Changing a minibinder's interface with an SRPBCC family protein

The starting design is an 80-residue minibinder that lays its third helix against an SRPBCC family protein from Actinomycetota, with its first two helices adding flanking contacts. None of these binders has been made or tested; all structures and binding effects are computed.

Target sequence: MIEFTLTRTSTAPIETVFDAMTDHRGIADYVWACRRSTLDREGTPAPNGVGAIRRLVVIGPPFVEEVIEYERPTRYAYKMLSGAPTRNHIGTIQLREADTGTEVSWHLRSTLKIAGVDRLMLPVFKKVIDELLKGGISAAERRA

Starting binder sequence: MLEEIIKEFEEVAEKVDDIKPEEKKKIFKLFEKEVKEVVHHVHHHGGDEDVAEIIQMVAIEFIFFLKSMKEIFKHHDDDD

A model of the two together, with the target as the first chain:
Amino acid sequence: MIEFTLTRTSTAPIETVFDAMTDHRGIADYVWACRRSTLDREGTPAPNGVGAIRRLVVIGPPFVEEVIEYERPTRYAYKMLSGAPTRNHIGTIQLREADTGTEVSWHLRSTLKIAGVDRLMLPVFKKVIDELLKGGISAAERRA
Amino acid sequence: MLEEIIKEFEEVAEKVDDIKPEEKKKIFKLFEKEVKEVVHHVHHHGGDEDVAEIIQMVAIEFIFFLKSMKEIFKHHDDDD
């Protein structure tokens, strides 16, 4: 099982960071290799809330995710439905106001489908999540 | 479809300008080495399905490495 938390800070207000990182269309703006980011199903509240099903195409088959928690502006969680080599993959993004901006924490818990590869894949997942975290913060700061 | 994922990685990586060809070649070699290690590990431990999904994640990691190198040479564009 892979489990870690990455934390970064942004100068943007907490609502701006939350909206940038949860906007299903915004992923294509801050992941430069992302070719398409769409919704298969709207959530509640519409469009990005609980039950939203997001589809992301970078290379290869699409990643499909379902939003399972949506508490604007502090908490957002999703589970992977397909595209990743995981049996049980949950990402949780927690935001809090800091002195001059927003602290963003991204927790990942992921059980790989293939046994014995966790050590090889841990740095891969960390790099991917960290770049998404940096990209989302950068997008939020451009909006602010 | 492992071959298609590798082909797509090479296509995306080729589009990254501003990286010296020798540095780009090093990234390709590291990617190939990582792919071989994953395939070897899966073969020896009886894993068989979903190898393509693992290689997809590795390829995405290496696309982000290329982005990091591109940012070293990128001028800050002011888009107004």

Binder I54, M57, I60 and F64, in helix 3, cover a largely nonpolar target surface that includes I59, F63, P85, M121 and V128. Helix 1 meets target W32 and R35, and helix 2 meets the target loop around I114. Each design below makes replacements in the running best, initially this binder.

Design 1. Q: Binder V42 and, faintly, V51 touch target I114; E53 lies on target G83, A84 and P85 and pairs with K113; E61 meets target V124 and K127. Is V42L+V51I+E53L+E61R predicted to bind more strongly than the running best? A: No; predicted binding is about the same, so the starting design stays. Binder L53 trades the salt bridge for contact with target P61, L42 adds target V117, and M57 loses target P85. The new nonpolar contacts may offset the losses.

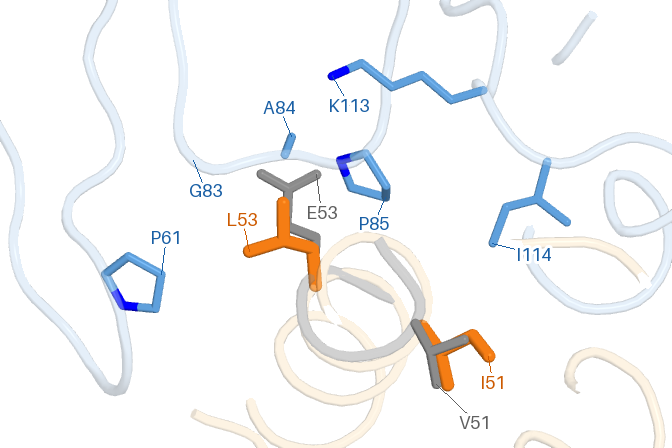
E53L and V51I near target P61, P85, K113 and I114, with old side chains gray, new ones orange and target residues blue. Only one of the repeated predictions is pictured each time, with dashes for its possible hydrogen bonds; only those that persist from model to model count as bonds in the text.

Design 2. Q: Binder Q56 hydrogen-bonds to the target backbone at I59 and P61. Farther along helix 3, I63 touches target W32 and I59, F64 target V128 and E131, and K67 target W32. Does Q56H+I63T+F64K+K67R improve, impair or maintain binding? A: It likely impairs it severely, according to the prediction, and is dropped. No reliable bound arrangement emerges, so new contacts are unknown. Making two nonpolar contact residues polar is a plausible cause.

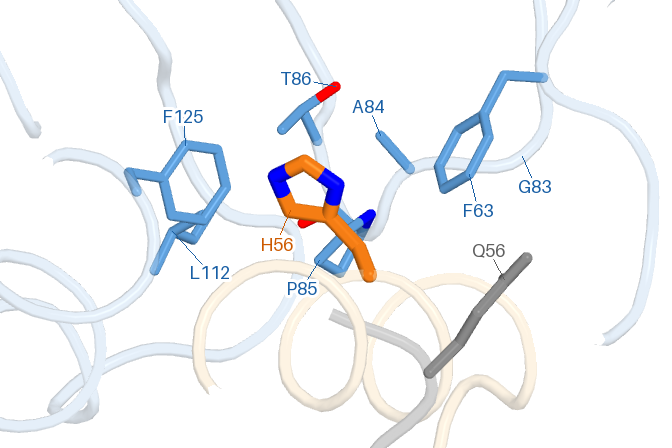
Q56H, laid onto the earlier design's pose, near target F63, P85 and F125.

Design 3. Q: In helix 3, A59 grazes target I59 and F65 rests on target K127. For A59P+F65I, which way does binding move? A: Downward: predicted binding deteriorates sharply, and the design is discarded. Its placement on the target is uncertain. Proline lacks the backbone hydrogen that a helix uses for bonding, so it may distort the main binding helix, though F65I could contribute.

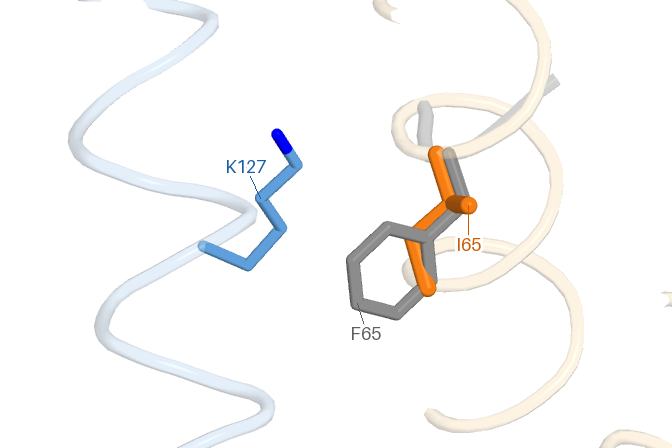
F65I beside target K127.

Design 4. Q: Binder F9 brushes target I59, D50 touches target K113, F64 covers target V128 and E131, and K67 meets target W32. Would F9N+D50K+F64Y+K67M be a gain or a loss? A: A large predicted loss, leaving the running best unchanged. The binder has no dependable position. Lysine at 50 might repel target K113, and removing the ring at 9 might loosen the binder's own fold.

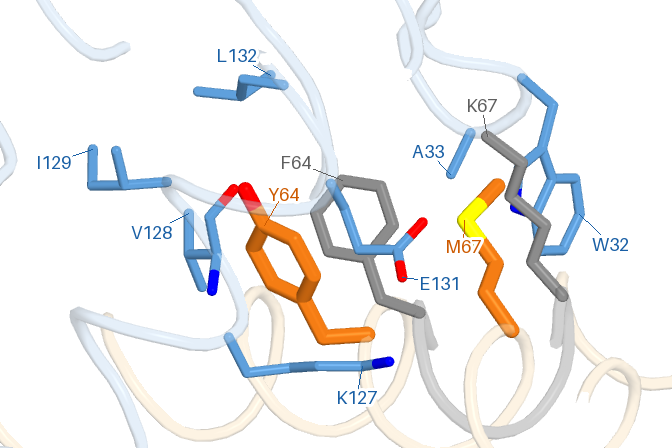
F64Y and K67M, superimposed on the earlier pose, near target W32, V128 and E131.

Design 5. Q: Binder E49 has no lasting target contact, Q56 bonds to the target backbone, I60 nestles among target V58, I59, F63 and V128, and K67 touches target W32. Does E49I+Q56E+I60L+K67H bring stronger binding? A: No, predicted binding weakens greatly, and nothing is kept. The complex is too uncertain to inspect. Charged glutamate cannot donate hydrogen bonds as glutamine does, and leucine may fit the site at 60 less well.

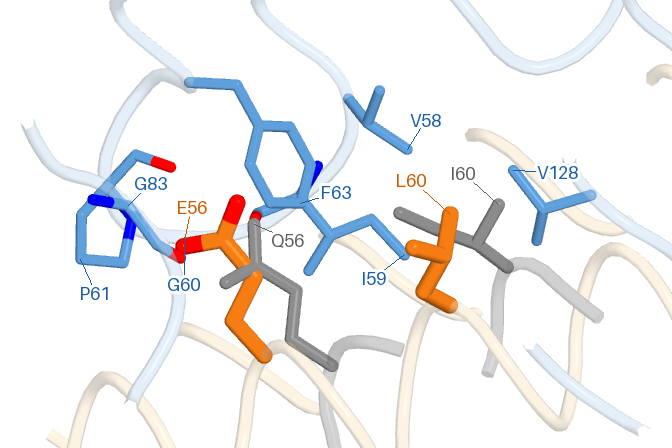
Q56E and I60L among target V58, I59, P61, F63 and V128.

Design 6. Q: Binder I60 and F64, a helical turn apart, both press on target V128. Is I60Y+F64W likely to improve, impair or maintain binding? A: It is expected to impair binding badly and is set aside. No convincing complex is found, perhaps because the larger side chains crowd a surface that already fits closely.

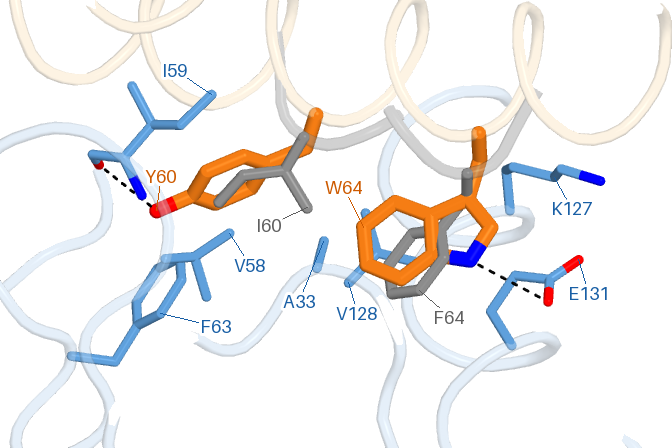
F64W and I60Y with target I59, F63, V128 and E131.

Design 7. Q: Binder E8 pairs with target R35 and bonds to the backbone of G60. In helix 3, D50 meets target K113, I54 target P85, I114 and M121, and E61 target V124 and K127. In which direction does E8N+D50Q+I54K+E61L shift binding? A: Steeply downward in the prediction, so the starting design remains. New contacts cannot be assigned. Lysine at 54 would put a charge in a nonpolar patch, a probable cost, although three acidic groups also disappear.

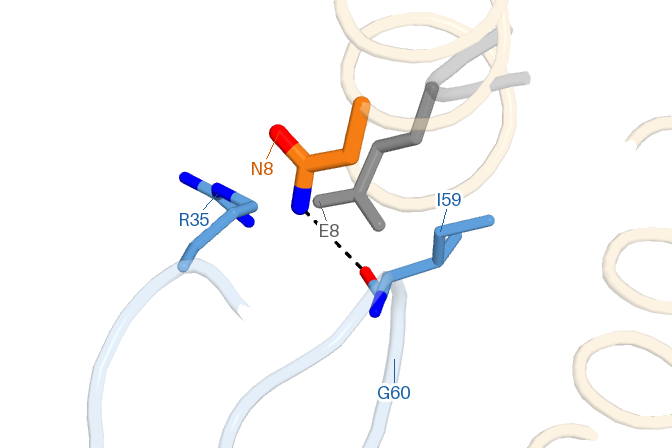
E8N beside target R35, I59 and G60.

Design 8. Q: K15 in helix 1 makes no steady contact, while D50 in helix 3 touches target K113. Would K15E+D50E be a gain or a loss? A: A predicted gain, and this becomes the running best. Binder E50 reaches both target K113 and I114, E15 grazes target W32, and V42 gains target V117, while E8 loses its salt bridge. Glutamate may help at 50 by keeping the charge and extending the reach, but the two replacements are not tried separately.

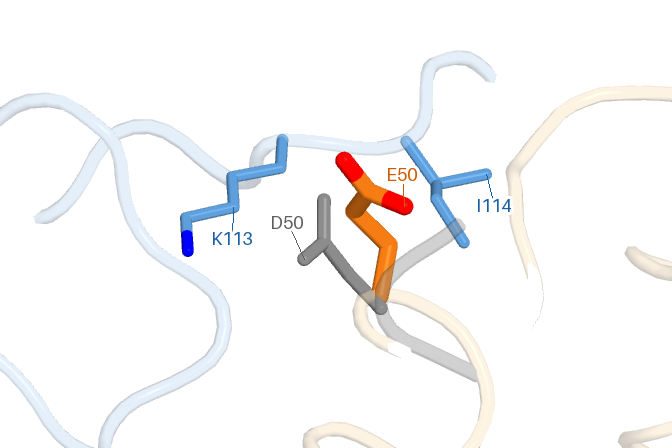
D50E beside target K113 and I114.

Design 9. Q: V38 in helix 2 rests on target L120, and I60 sits among target V58, I59, F63 and V128. Does V38I+I60S bind more strongly than the running best? A: No, modelled binding weakens, and design 8 stays. Binder S60 only skims its nonpolar neighbours, I38 just brushes target M121, and S68 loses its hydrogen bond to target K127. Small, polar serine probably leaves the hydrophobic site underfilled.

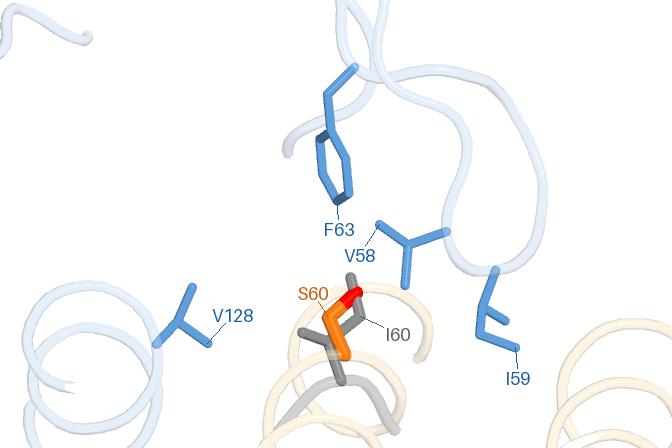
I60S among target V58, I59, F63 and V128.

Design 10. Q: Binder E15 lightly touches target W32, and E61 lies along target V124 and K127. Should E15W+E61W improve, impair or maintain binding? A: It is predicted to impair binding greatly and is not kept. Binder W15 now rests against target W32, and W61 keeps its predecessor's partners. Target M121 shifts from binder V58 to M57, and binder S68 loses a hydrogen bond to target E131. These modest changes do not explain so large a drop.

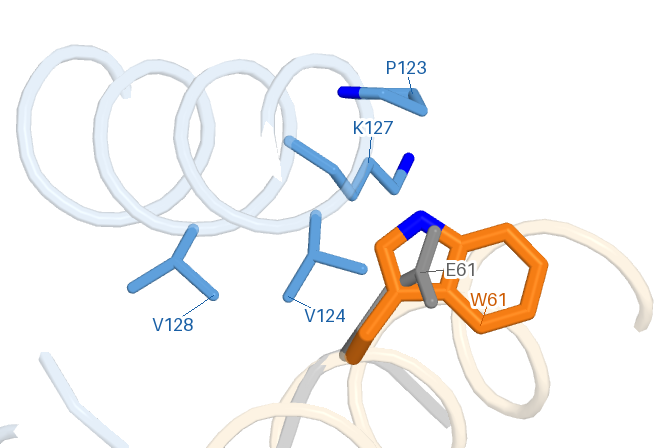
E61W beside target P123, V124, K127 and V128.

Design 11. Q: Binder E8 touches target I59 and bonds to the G60 backbone, while E53 lies on target A84 and P85 and pairs with K113. Which way does E8I+E53W move binding? A: Downward: computed binding deteriorates, so design 8 holds. Both new residues still touch the target, but the hydrogen bond and salt bridge vanish, and binder E50 leaves target K113. These losses may outweigh the contacts that binder H41 gains with target A115, G116 and V117.

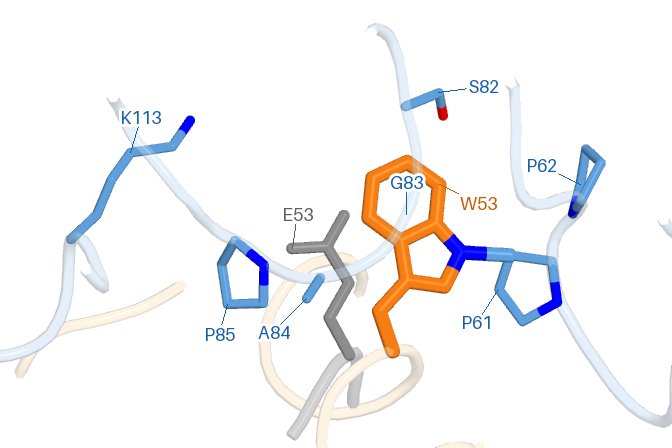
E53W near target G83, A84, P85 and K113.

Design 12. Q: Binder V12 meets target W32, E50 target K113 and I114, E61 target V124 and K127, and I63 target A33 and I59. Is V12S+E50S+E61R+I63R a gain or a loss? A: A heavy predicted loss, and it is discarded. No trustworthy placement results. Since E61R appears in design 1 without net harm, likelier causes are the polar residues at 12 and 63 facing nonpolar partners, or the missing acid at 50.

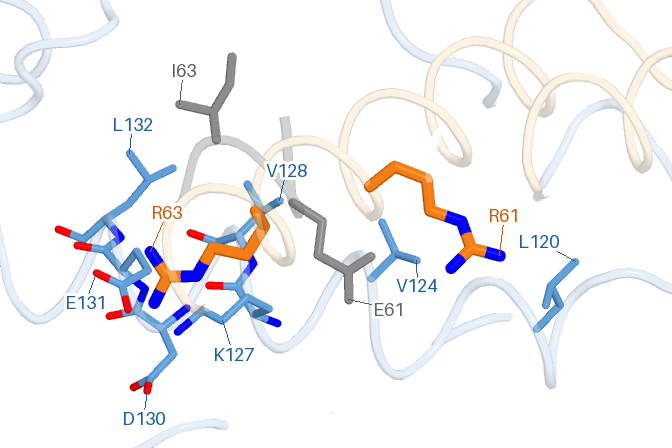
I63R and E61R, laid onto the earlier pose, with target V124, K127, V128 and E131.

Design 13. Q: Binder E50 and E53 both engage target K113, the latter through a salt bridge. Does E50R+E53A bring about stronger binding? A: No, predicted binding is far weaker, and the running best stands. The bound geometry is unresolved. Two negative charges near target K113 give way to one positive charge, which plausibly turns attraction into repulsion.

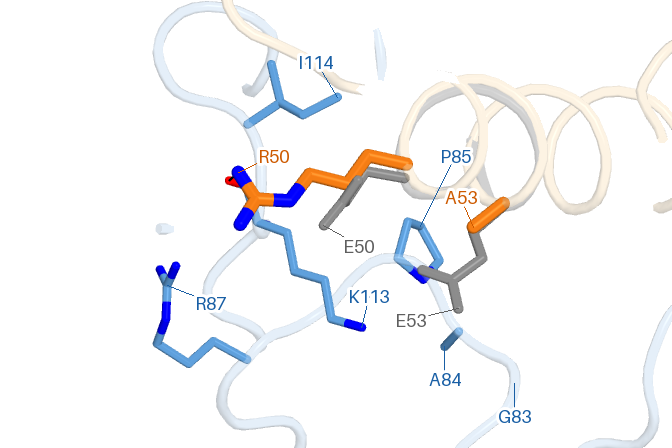
E50R and E53A near target P85, R87, K113 and I114.

Design 14. Q: Binder E53 contacts target A84, P85 and K113, and K67 leans on target W32. Would E53V+K67F improve, impair or maintain binding? A: The prediction is that it impairs binding, so it is dropped. Binder V53 keeps target A84 and P85 but forms no salt bridge. Binder F67 adds target A33, yet V12 loses target W32, V42 target V117, and E50 target K113. Design 1 tolerates losing the same bridge, so these wider losses may matter.

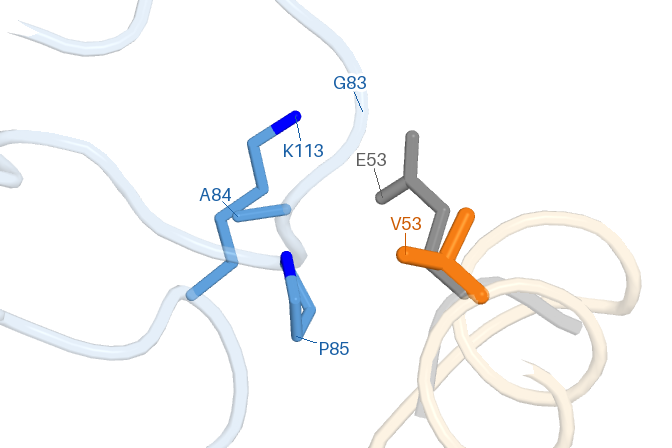
E53V beside target G83, A84, P85 and K113.

Design 15. Q: Binder E11 has no stable contact, H41 grazes target V117, E61 lies on target V124 and K127, and S68 hydrogen-bonds to target K127 and E131. For E11R+H41T+E61M+S68D, what is the direction of any change? A: Upward: predicted binding improves, and all four carry forward. Binder M61 offers the same partners a flexible nonpolar chain, D68 forms a salt bridge with target K127, and E8 regains its bridge to target R35, while T41 stays marginal. Together these may outweigh the like charges brought close, binder R11 by target R35 and binder D68 by target E131.

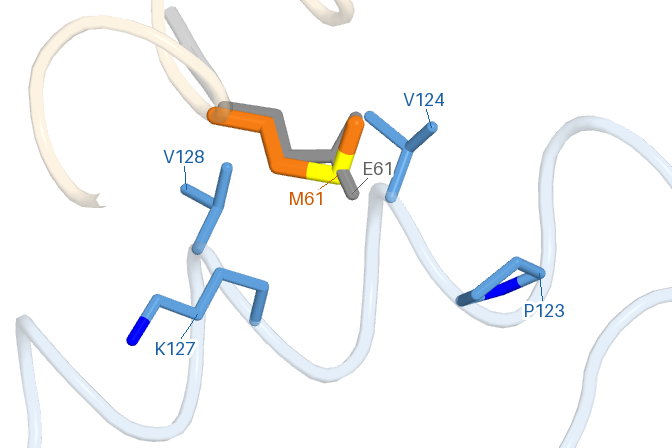
E61M beside target P123, V124, K127 and V128.

Design 16. Q: H45 in helix 2 only brushes target I114, and I63 in helix 3 touches target W32, A33 and I59. Would H45K+I63L be a gain or a loss? A: A computed gain, giving a new running best. Binder K45 settles against target I114, L63 keeps target W32 and I59, and Q56 recovers a hydrogen bond to the target I59 backbone that design 15 lacks. Lysine's long carbon chain and leucine's different branching may allow a closer fit, though neither can be credited alone.

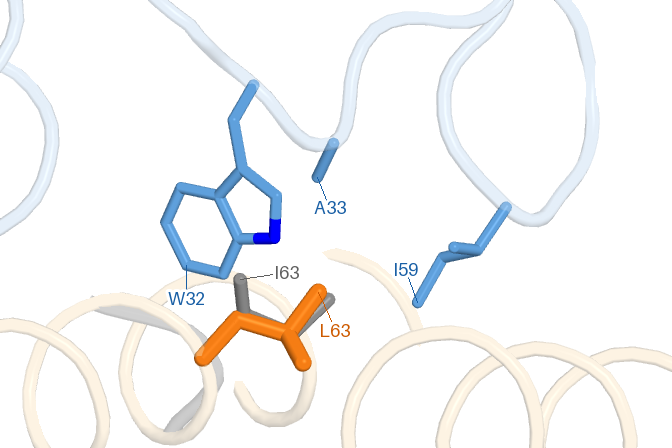
I63L beside target W32, A33 and I59.

Design 17. Q: Binder F9 skims target I59, V38 meets target L120, F64 spans target V31, W32, K127, V128 and E131, and K67 touches target W32. Does F9Y+V38A+F64V+K67M strengthen binding? A: No, predicted binding weakens drastically, and the replacements are rejected. The binder cannot be placed with confidence. Valine is probably too small to span the surface that phenylalanine covers, and alanine at 38 may remove further support.

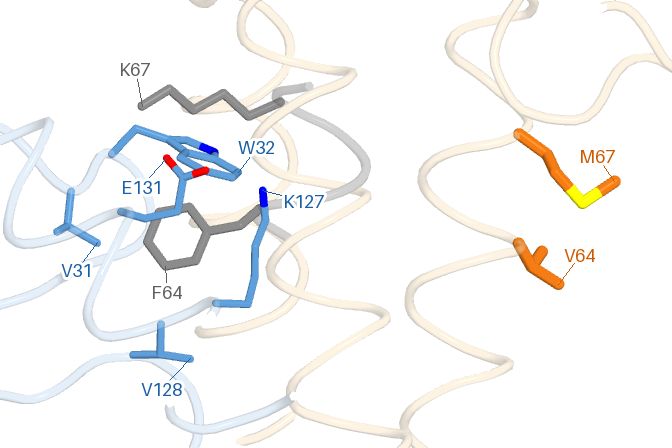
F64V and K67M, overlaid on the earlier pose, with target V31, W32, K127, V128 and E131.

The overall best is design 16, predicted to bind far better than the start, with a confidently modelled interface. It carries E11R+K15E+H41T+H45K+D50E+E61M+I63L+S68D.

Final binder sequence: MLEEIIKEFERVAEEVDDIKPEEKKKIFKLFEKEVKEVVHTVHHKGGDEEVAEIIQMVAIMFLFFLKDMKEIFKHHDDDD

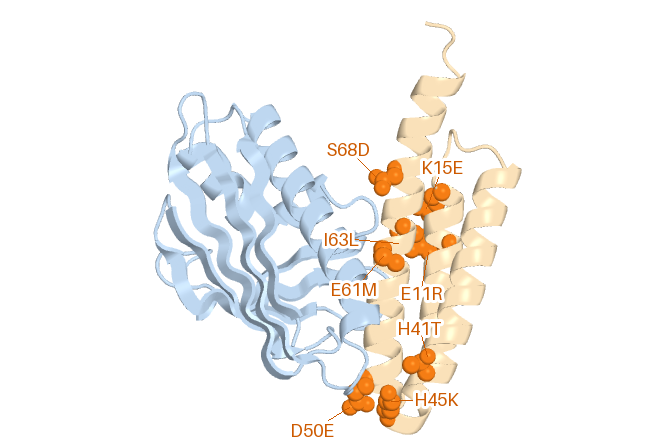
The whole final complex, with the target pale blue, the binder pale orange and side chains that differ from the start as orange spheres.

What does this target want from a binder? The predictions favor a helix with a closely fitted nonpolar face: binder I54, M57, I60 and F64 over the target surface around F63, P85, M121 and V128. Alongside it, they favor methionine at 61, leucine at 63 against target W32 and I59, and glutamine at 56 to bond with the target backbone. Acids suit the two ends, with binder E50 and E53 by target K113 and binder D68 by target K127. On the flanks, binder V12, V16 and K67 cover target W32, while binder V42 and K45 cover target I114.

The predictions disfavor designs that replace binder Q56, I60, F64 or K67, remove the acid at 50, put polar residues at 54 or 63, place tryptophans at both 15 and 61, or introduce proline into helix 3. Every replacement comes with others, so each single-position preference remains an inference.